# Nanobody design against a Treponema HI0074 family protein

The target is an HI0074 family nucleotidyltransferase substrate binding protein from Treponema. The site is a mostly helical surface with adjoining loop residues, and it mixes hydrophobic, polar and charged side chains.

Target sequence: MDNTQNIRWKQRFQNFEKAFLLLKEIVESKDDLSEYEAIVQEGIVQRFEYTFELAWKTLKDKMEFDGISFERISPKYVFKDAYKSKYIDDIDVWIEMTNSRNLMSHTYDSLKLPEILKNIKEEFYPEMLKIYNYFESEI

Starting binder, a 116-residue nanobody (VHH): QLQLVESGGGLVQAGGSLRLSCTASGSIYNAGWFRQGPGKEREFVAVISTSGGRTYYVDSVKGRFTISRDNAKNTLYLQMNSLKSEDTAVYYCAARVAVGDNRVYWGKGTRVTVSS

Predicted complex (target, then binder):
């Protein structure tokens, strides 16, 4: 790393990598995340939220490093441009992650931990792994 | 070792209210309340994120119970309103101490008895 310490997206990637590896460890340890105790399940949601924030901000920084300018800085606008520029190929999952993260930030009685955890395991984590592998290939 | 001490349990009439407290001997990450009724397995009641901004409840207590925390005091609360006889249980505080540590620490419990 001669460039990692001085390049913004690479610095943010280091933080994303730490968060992602913790999420990977706990998500991959069980086929059904509902088998964890509820307090551990809430902890997975918390890890996902933190990891998602770092993922989209790392993606934004990488796209800016590559020469893309953003008129608005928000997850949905970043994902729209990322999809157009082929950084991601499943924009619907990234939008769904944004919506689920917003619901996770509110006390809302219709959301149940098993449903959130199923989405993390089956849809969100695999997409996070894809973007992690992309960033790794660009270091 | 982290120590968790519950208080506030007791005997209450159906329809009444109780507030449980759980004081931790040190800083806690995310935390929750669990309960074990007579002859039943322990079940989750409520969990709360480290910041307090995210809460989840078992369906049977939603709208009646409120979990909260005071991080400056290392204290977790459960406000229990509109109590029912089926809420009779020993209530346990549970907490984790770090984001990467999945070990759950448990209190010794406080008994809540709801009389009809």
């Amino acid at each position: 790393m001669d460039n990692t310490q001085n390049i913004r997206w690479k610095q943010r990637f280091q933080n994303f990598e730490k968060a992602f590896l913790l999420l990977k460890e706990i998500v991959e340890s069980k086929d059904d995340l509902s088998e964890y105790e509820a307090i551990v399940q809430e902890g997975i949601v918390q890890r996902f939220e933190y990891t998602f924030e770092l993922a989209w901000k790392t993606l934004k920084d990488k796209m800016e490093f590559d020469g893309i300018s953003f008129e608005r800085i928000s997850p949905k606008y970043v994902f729209k441009d990322a999809y157009k520029s082929k950084y991601i190929d499943d924009i619907d999952v990234w939008i769904e992650m944004t919506n689920s993260r917003n619901l996770m930030s509110h006390t809302y009685d219709s959301l149940k931990l098993p449903e959130i955890l199923k989405n993390i395991k089956e849809e969100f984590y695999p997409e996070m792994l894809k973007i992690y592998n992309y960033f790794e290939s660009e270091i | 070792q982290l120590q968790l001490v519950e208080s506030g349990g007791g005997l209450v009439q159906a329809g009444g209210s109780l507030r449980l407290s759980c004081t931790a001997s040190g800083s806690i990450y995310n935390a929750g309340w669990f309960r074990q009724g007579p002859g039943k397995e322990r079940e989750f009641v409520a969990v709360i994120s480290t910041s307090g901004g995210r809460t989840y409840y078992v369906d049977s207590v939603k709208g009646r119970f409120t979990i909260s925390r005071d991080n400056a005091k290392n204290t977790l609360y459960l406000q229990m309103n509109s109590l029912k006889s089926e809420d009779t249980a020993v209530y346990y505080c549970a907490a984790r101490v770090a984001v990467g540590d999945n070990r759950v620490y448990w209190g010794k419990g406080t008994r809540v008895t709801v009389s009809s």

All structures and binding effects described here are computed predictions rather than measurements. Residues are numbered sequentially along each chain, not by an antibody scheme. Each candidate is made from and compared with the current lead, initially the starting binder.

## 1. V47F

The predicted effect of V47F is a large reduction in target engagement. Binder Val47 sits against target Ala38, Ile39 and Glu42, whereas the phenylalanine variant cannot be placed on the target with confidence. The ring is probably too bulky for the space that valine fills. Val47 stays.

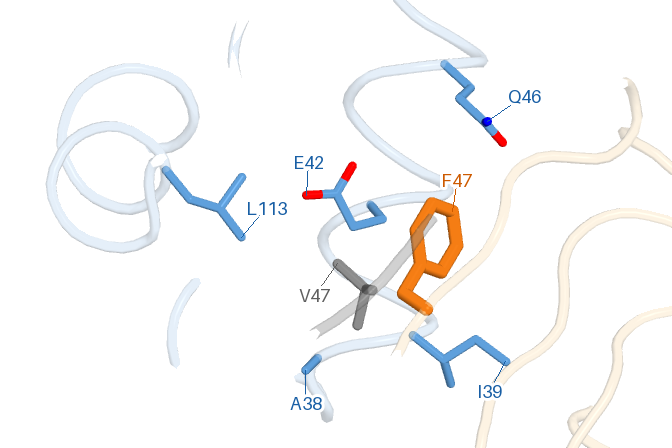
V47F, with the old side chain in gray, the new one in orange, and target residues including Ala38, Ile39 and Glu42 in blue. The close-ups each come from a single predicted structure, whose polar contacts are dashed; the description keeps to bonds found in a majority of the models.

## 2. T50P

For T50P, predicted affinity declines from the current lead. Binder Thr50 has both a backbone and a side-chain hydrogen bond with target Gln46. The variant has no reliable pose, but proline lacks both a backbone NH and a hydroxyl, so losing these bonds is a likely cause. The replacement is dropped.

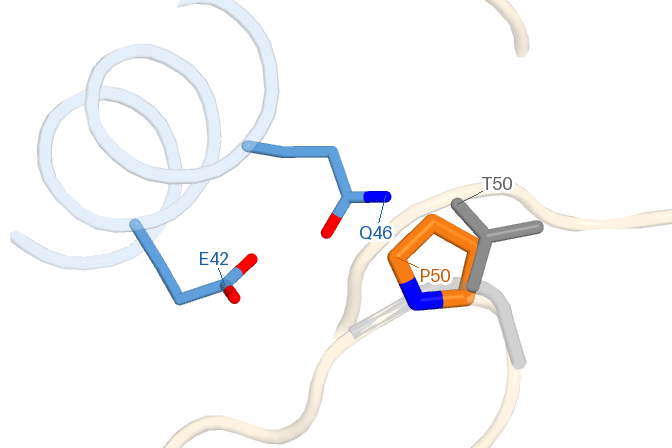
T50P beside target Glu42 and Gln46.

## 3. T50N

T50N is flagged for a large predicted loss of affinity. Its binding geometry is uncertain, so any contact between binder Asn50 and target Gln46 is unknown. Asparagine can form hydrogen bonds, but its reach and shape differ from threonine's. Together with the proline result, this suggests that the position depends on threonine's particular geometry, and Thr50 remains.

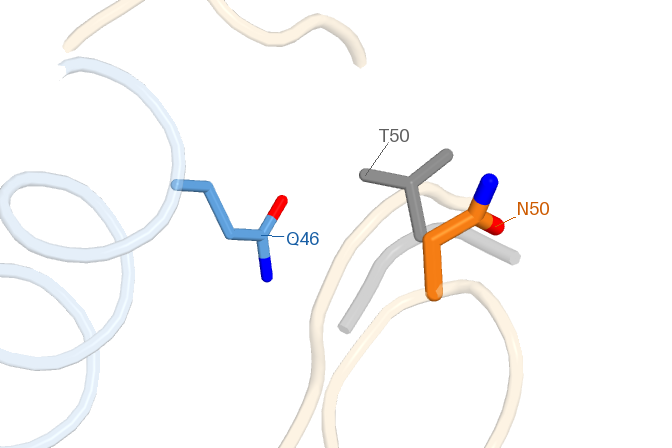
T50N beside target Gln46.

## 4. V99D

With V99D, modelled binding gets much worse. Binder Val99 rests against target Arg47 and hydrogen bonds to it through the backbone. An aspartate might seem a natural partner for arginine, yet no dependable complex emerges. It may give up nonpolar contact without reaching a position where a salt bridge could compensate. The lead keeps Val99.

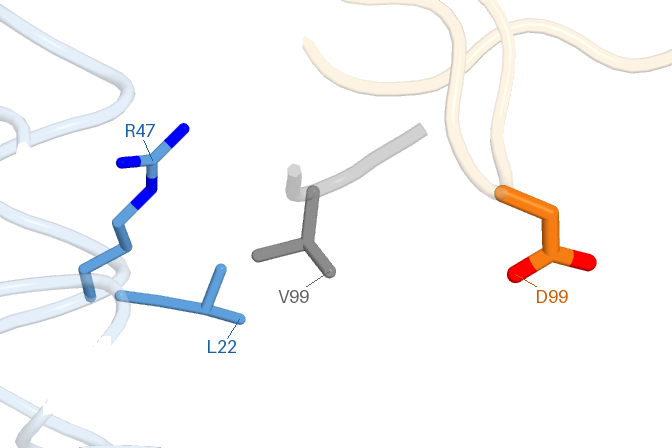
V99D laid onto the earlier design's pose, with target Leu22 and Arg47.

## 5. R96L

R96L gives a binder predicted to be tighter than the current lead. Binder Arg96 contacts target Ile39 but holds its positive charge close to that of target Arg47. Leu96 keeps the Ile39 contact and adds target Val40, so the gain plausibly combines relief of repulsion with a better match to a hydrophobic patch. Elsewhere, binder Arg54 gains packing against target Glu42 and loses it against Val45. This candidate becomes the lead.

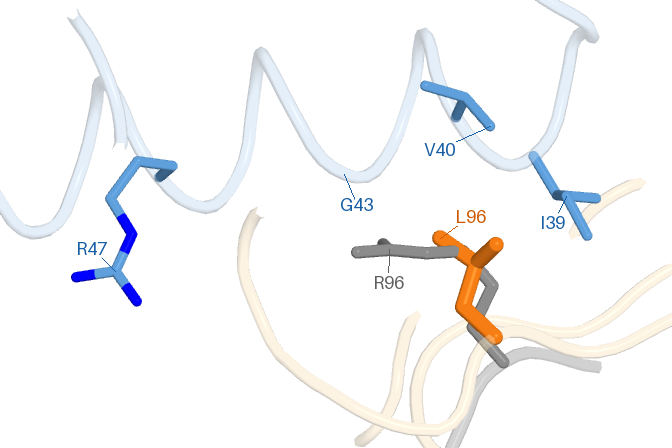
R96L with target Ile39, Val40, Gly43 and Arg47.

## 6. R54S

R54S sharply reduces predicted target engagement. Binder Arg54 forms salt bridges with target Glu42 and Glu49 and lies against Met104 and Tyr108. The serine variant has no trustworthy pose, and a short, neutral side chain presumably cannot replace those interactions. Arg54 stays.

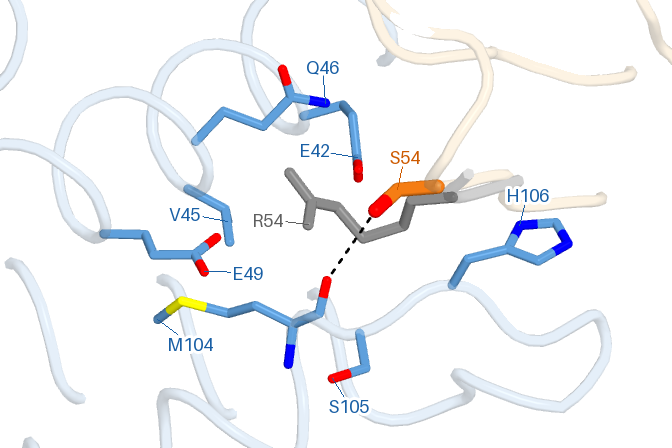
R54S with target residues including Glu42, Glu49 and Met104.

## 7. R54E

For R54E, computed affinity falls far below that of the current lead. The replacement puts a negative charge where binder Arg54 pairs with target Glu42 and Glu49. Attraction probably turns into repulsion, although the complex is too uncertain to show it. The candidate is set aside.

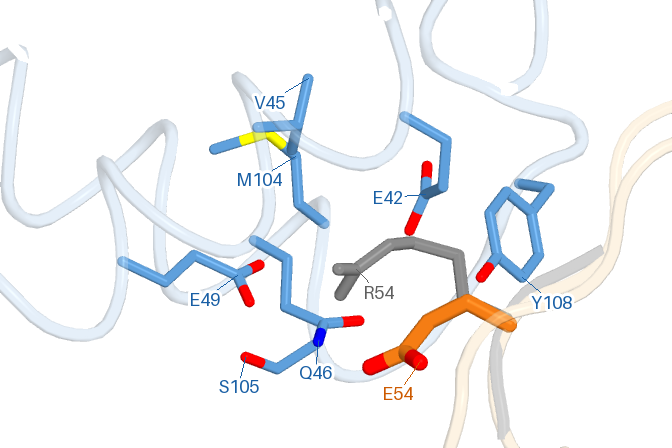
R54E laid onto the earlier design's pose, near target Glu42, Glu49, Met104 and Tyr108.

## 8. A94F

A94F is flagged for a steep drop in predicted affinity. Binder Ala94 only grazes target Ile39, and the variant settles into no convincing pose. A light contact need not mean spare room: the ring may crowd the interface or disturb the nanobody's own packing. Ala94 is retained.

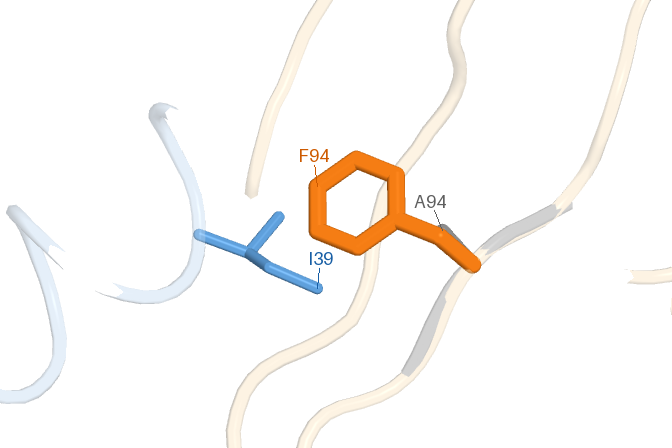
A94F laid onto the earlier design's pose, with target Ile39.

## 9. G53S

With G53S, modelled binding stays about where it was. Binder Gly53 has no persistent target contact in the current lead, and Ser53 just brushes target His106 and Thr107. The small side chain seems to be tolerated without adding much, and the lead keeps glycine.

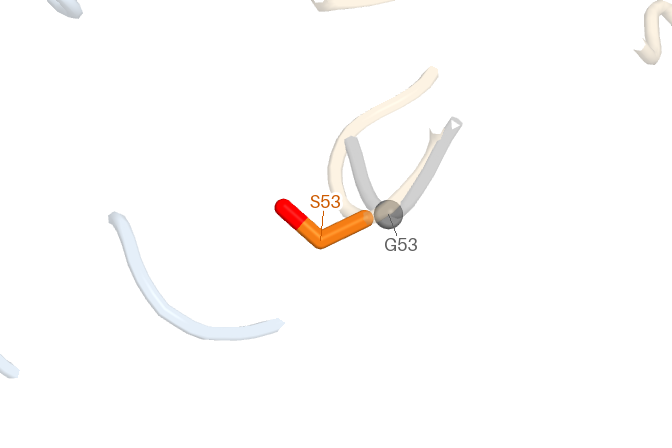
G53S, with no target residue close enough to be drawn.

## 10. T55V

The T55V candidate is expected to bind more tightly than the current lead. Binder Thr55 hardly reaches target Tyr108, while Val55 sits against it. Exchanging a hydroxyl for a methyl preserves the branched shape and probably suits the aromatic ring better. Although binder Lys62 loses its salt bridge with target Asp109, this candidate becomes the lead, carrying R96L/T55V.

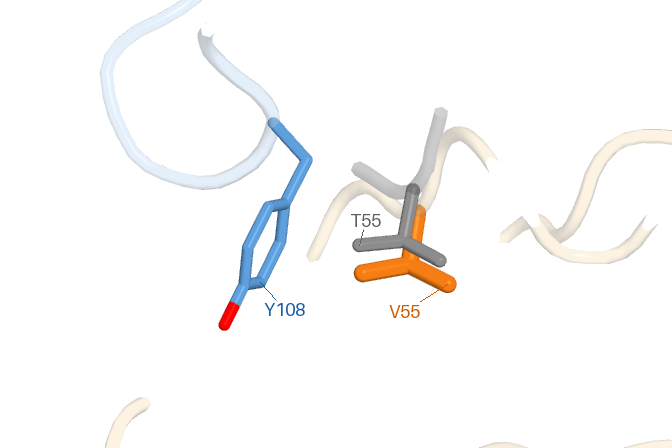
T55V beside target Tyr108.

## 11. Y56M

Y56M greatly reduces predicted engagement. Binder Tyr56 hydrogen bonds to target Glu42 and lies against Glu42, Leu111 and Leu113. Met56 contacts target Ser110 and Leu113 but loses the hydrogen bond, and binder Asn30 also loses its bond to the backbone of target Ile39. Nonpolar contact alone appears insufficient here, and Tyr56 stays.

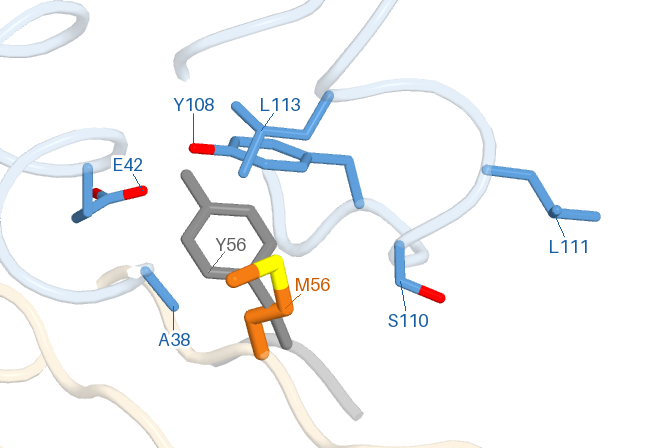
Y56M with target residues including Glu42, Ser110, Leu111 and Leu113.

## 12. R54H

Predicted affinity for R54H shows a large decline. In the current lead, binder Arg54 bridges target Glu42 and Glu49, hydrogen bonds to the Met104 backbone and rests on Tyr108. The variant cannot be positioned reliably. Histidine is shorter and mostly uncharged at neutral pH, so it probably cannot sustain this network. The lead is unchanged.

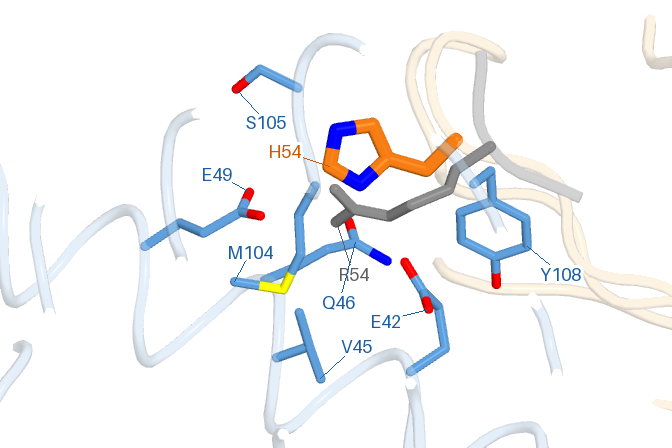
R54H near target Glu42, Glu49, Met104 and Tyr108.

## 13. R54S

R54S, now made on the R96L/T55V lead, is flagged for a large predicted affinity loss. As before, its bound arrangement is unresolved. Having valine next door at binder position 55 apparently does not make up for removing the salt bridges to target Glu42 and Glu49. The replacement is dropped.

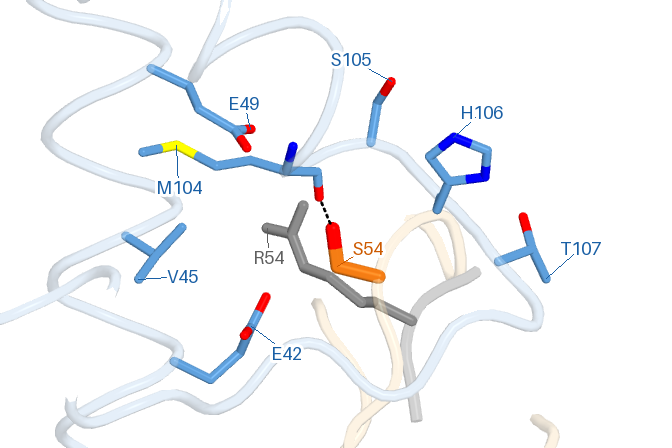
R54S near target Glu42, Glu49, Met104 and Thr107.

## 14. R54V

When it comes to R54V, computed binding gets far worse. Valine offers nonpolar surface but neither the charge nor the side-chain hydrogen bonding of binder Arg54, and no credible pose results. All the replacements tried here suggest that target Glu42 and Glu49 call for a long, positively charged partner. Arg54 remains.

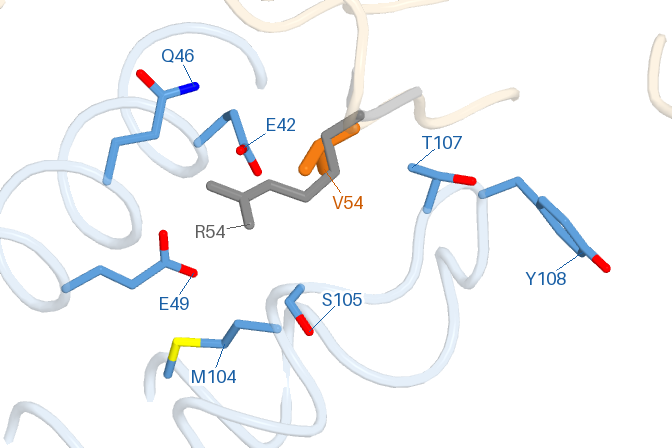
R54V with target residues including Glu42, Gln46, Glu49 and Tyr108.

## 15. Y29S

Y29S yields a binder predicted to hold the target more tightly than the current lead. Binder Tyr29 hydrogen bonds to target Gln46, which Ser29 only skims. Binder Asn30 trades its hydrogen bond to Gln46 for packing, and binder Leu96 loses contact with target Val40. Meanwhile, binder Tyr56 gains contact with target Ser110, and binder Val97 gains a backbone hydrogen bond to target Arg47. Serine's own contact does not explain the gain; the smaller residue may let the surrounding loops settle more favorably. The replacement is kept.

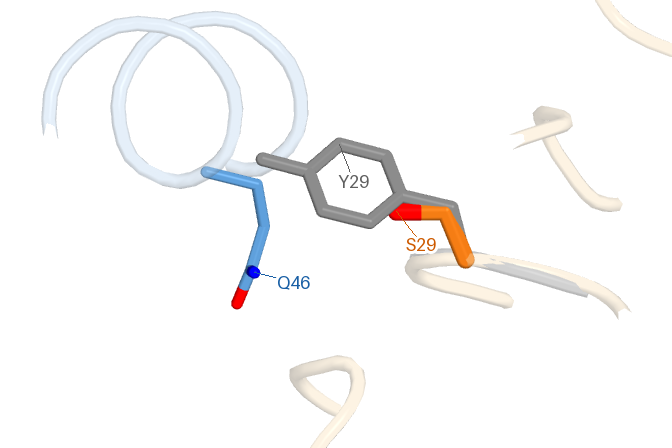
Y29S beside target Gln46, with the old binder laid onto the new pose.

## Final design

The best design overall is Y29S/T55V/R96L. Its predicted binding is far better than that of the starting binder, and its interface is modelled with moderate confidence.

Final sequence: QLQLVESGGGLVQAGGSLRLSCTASGSISNAGWFRQGPGKEREFVAVISTSGGRVYYVDSVKGRFTISRDNAKNTLYLQMNSLKSEDTAVYYCAALVAVGDNRVYWGKGTRVTVSS

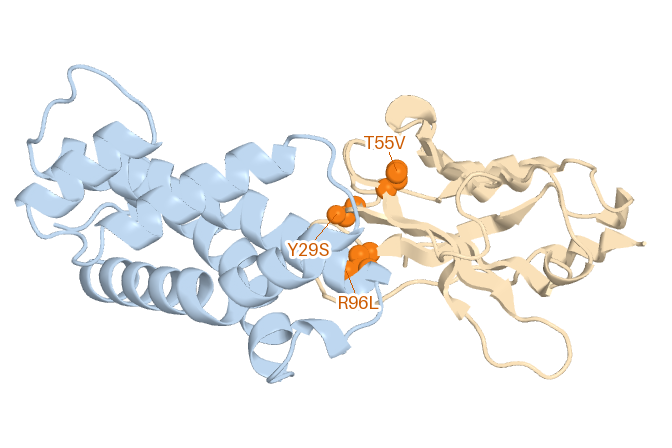
The whole final complex, with the target in pale blue, the binder in pale orange and the side chains that differ from the start as orange spheres.

## What the target wants from a binder

The predictions favor hydrophobic cover over target Ala38 and Ile39, supplied by binder Phe34, Phe44, Val47, Leu96 and Val104. Beside this patch they favor specific polar partners: binder Arg54 for target Glu42 and Glu49, binder Thr50 for target Gln46, and binder Tyr56 for target Glu42 and Tyr108. In the final model, target Arg47 is held by backbone hydrogen bonds with binder Val97, Ala98 and Asp101, and by binder Asn102.

On the binder, the predictions also prefer the small serine to tyrosine at position 29, and valine to threonine at 55. They disfavor bulky rings at 47 and 94, a positive charge at 96, aspartate at 99, and every replacement tried for Thr50, Arg54 and Tyr56.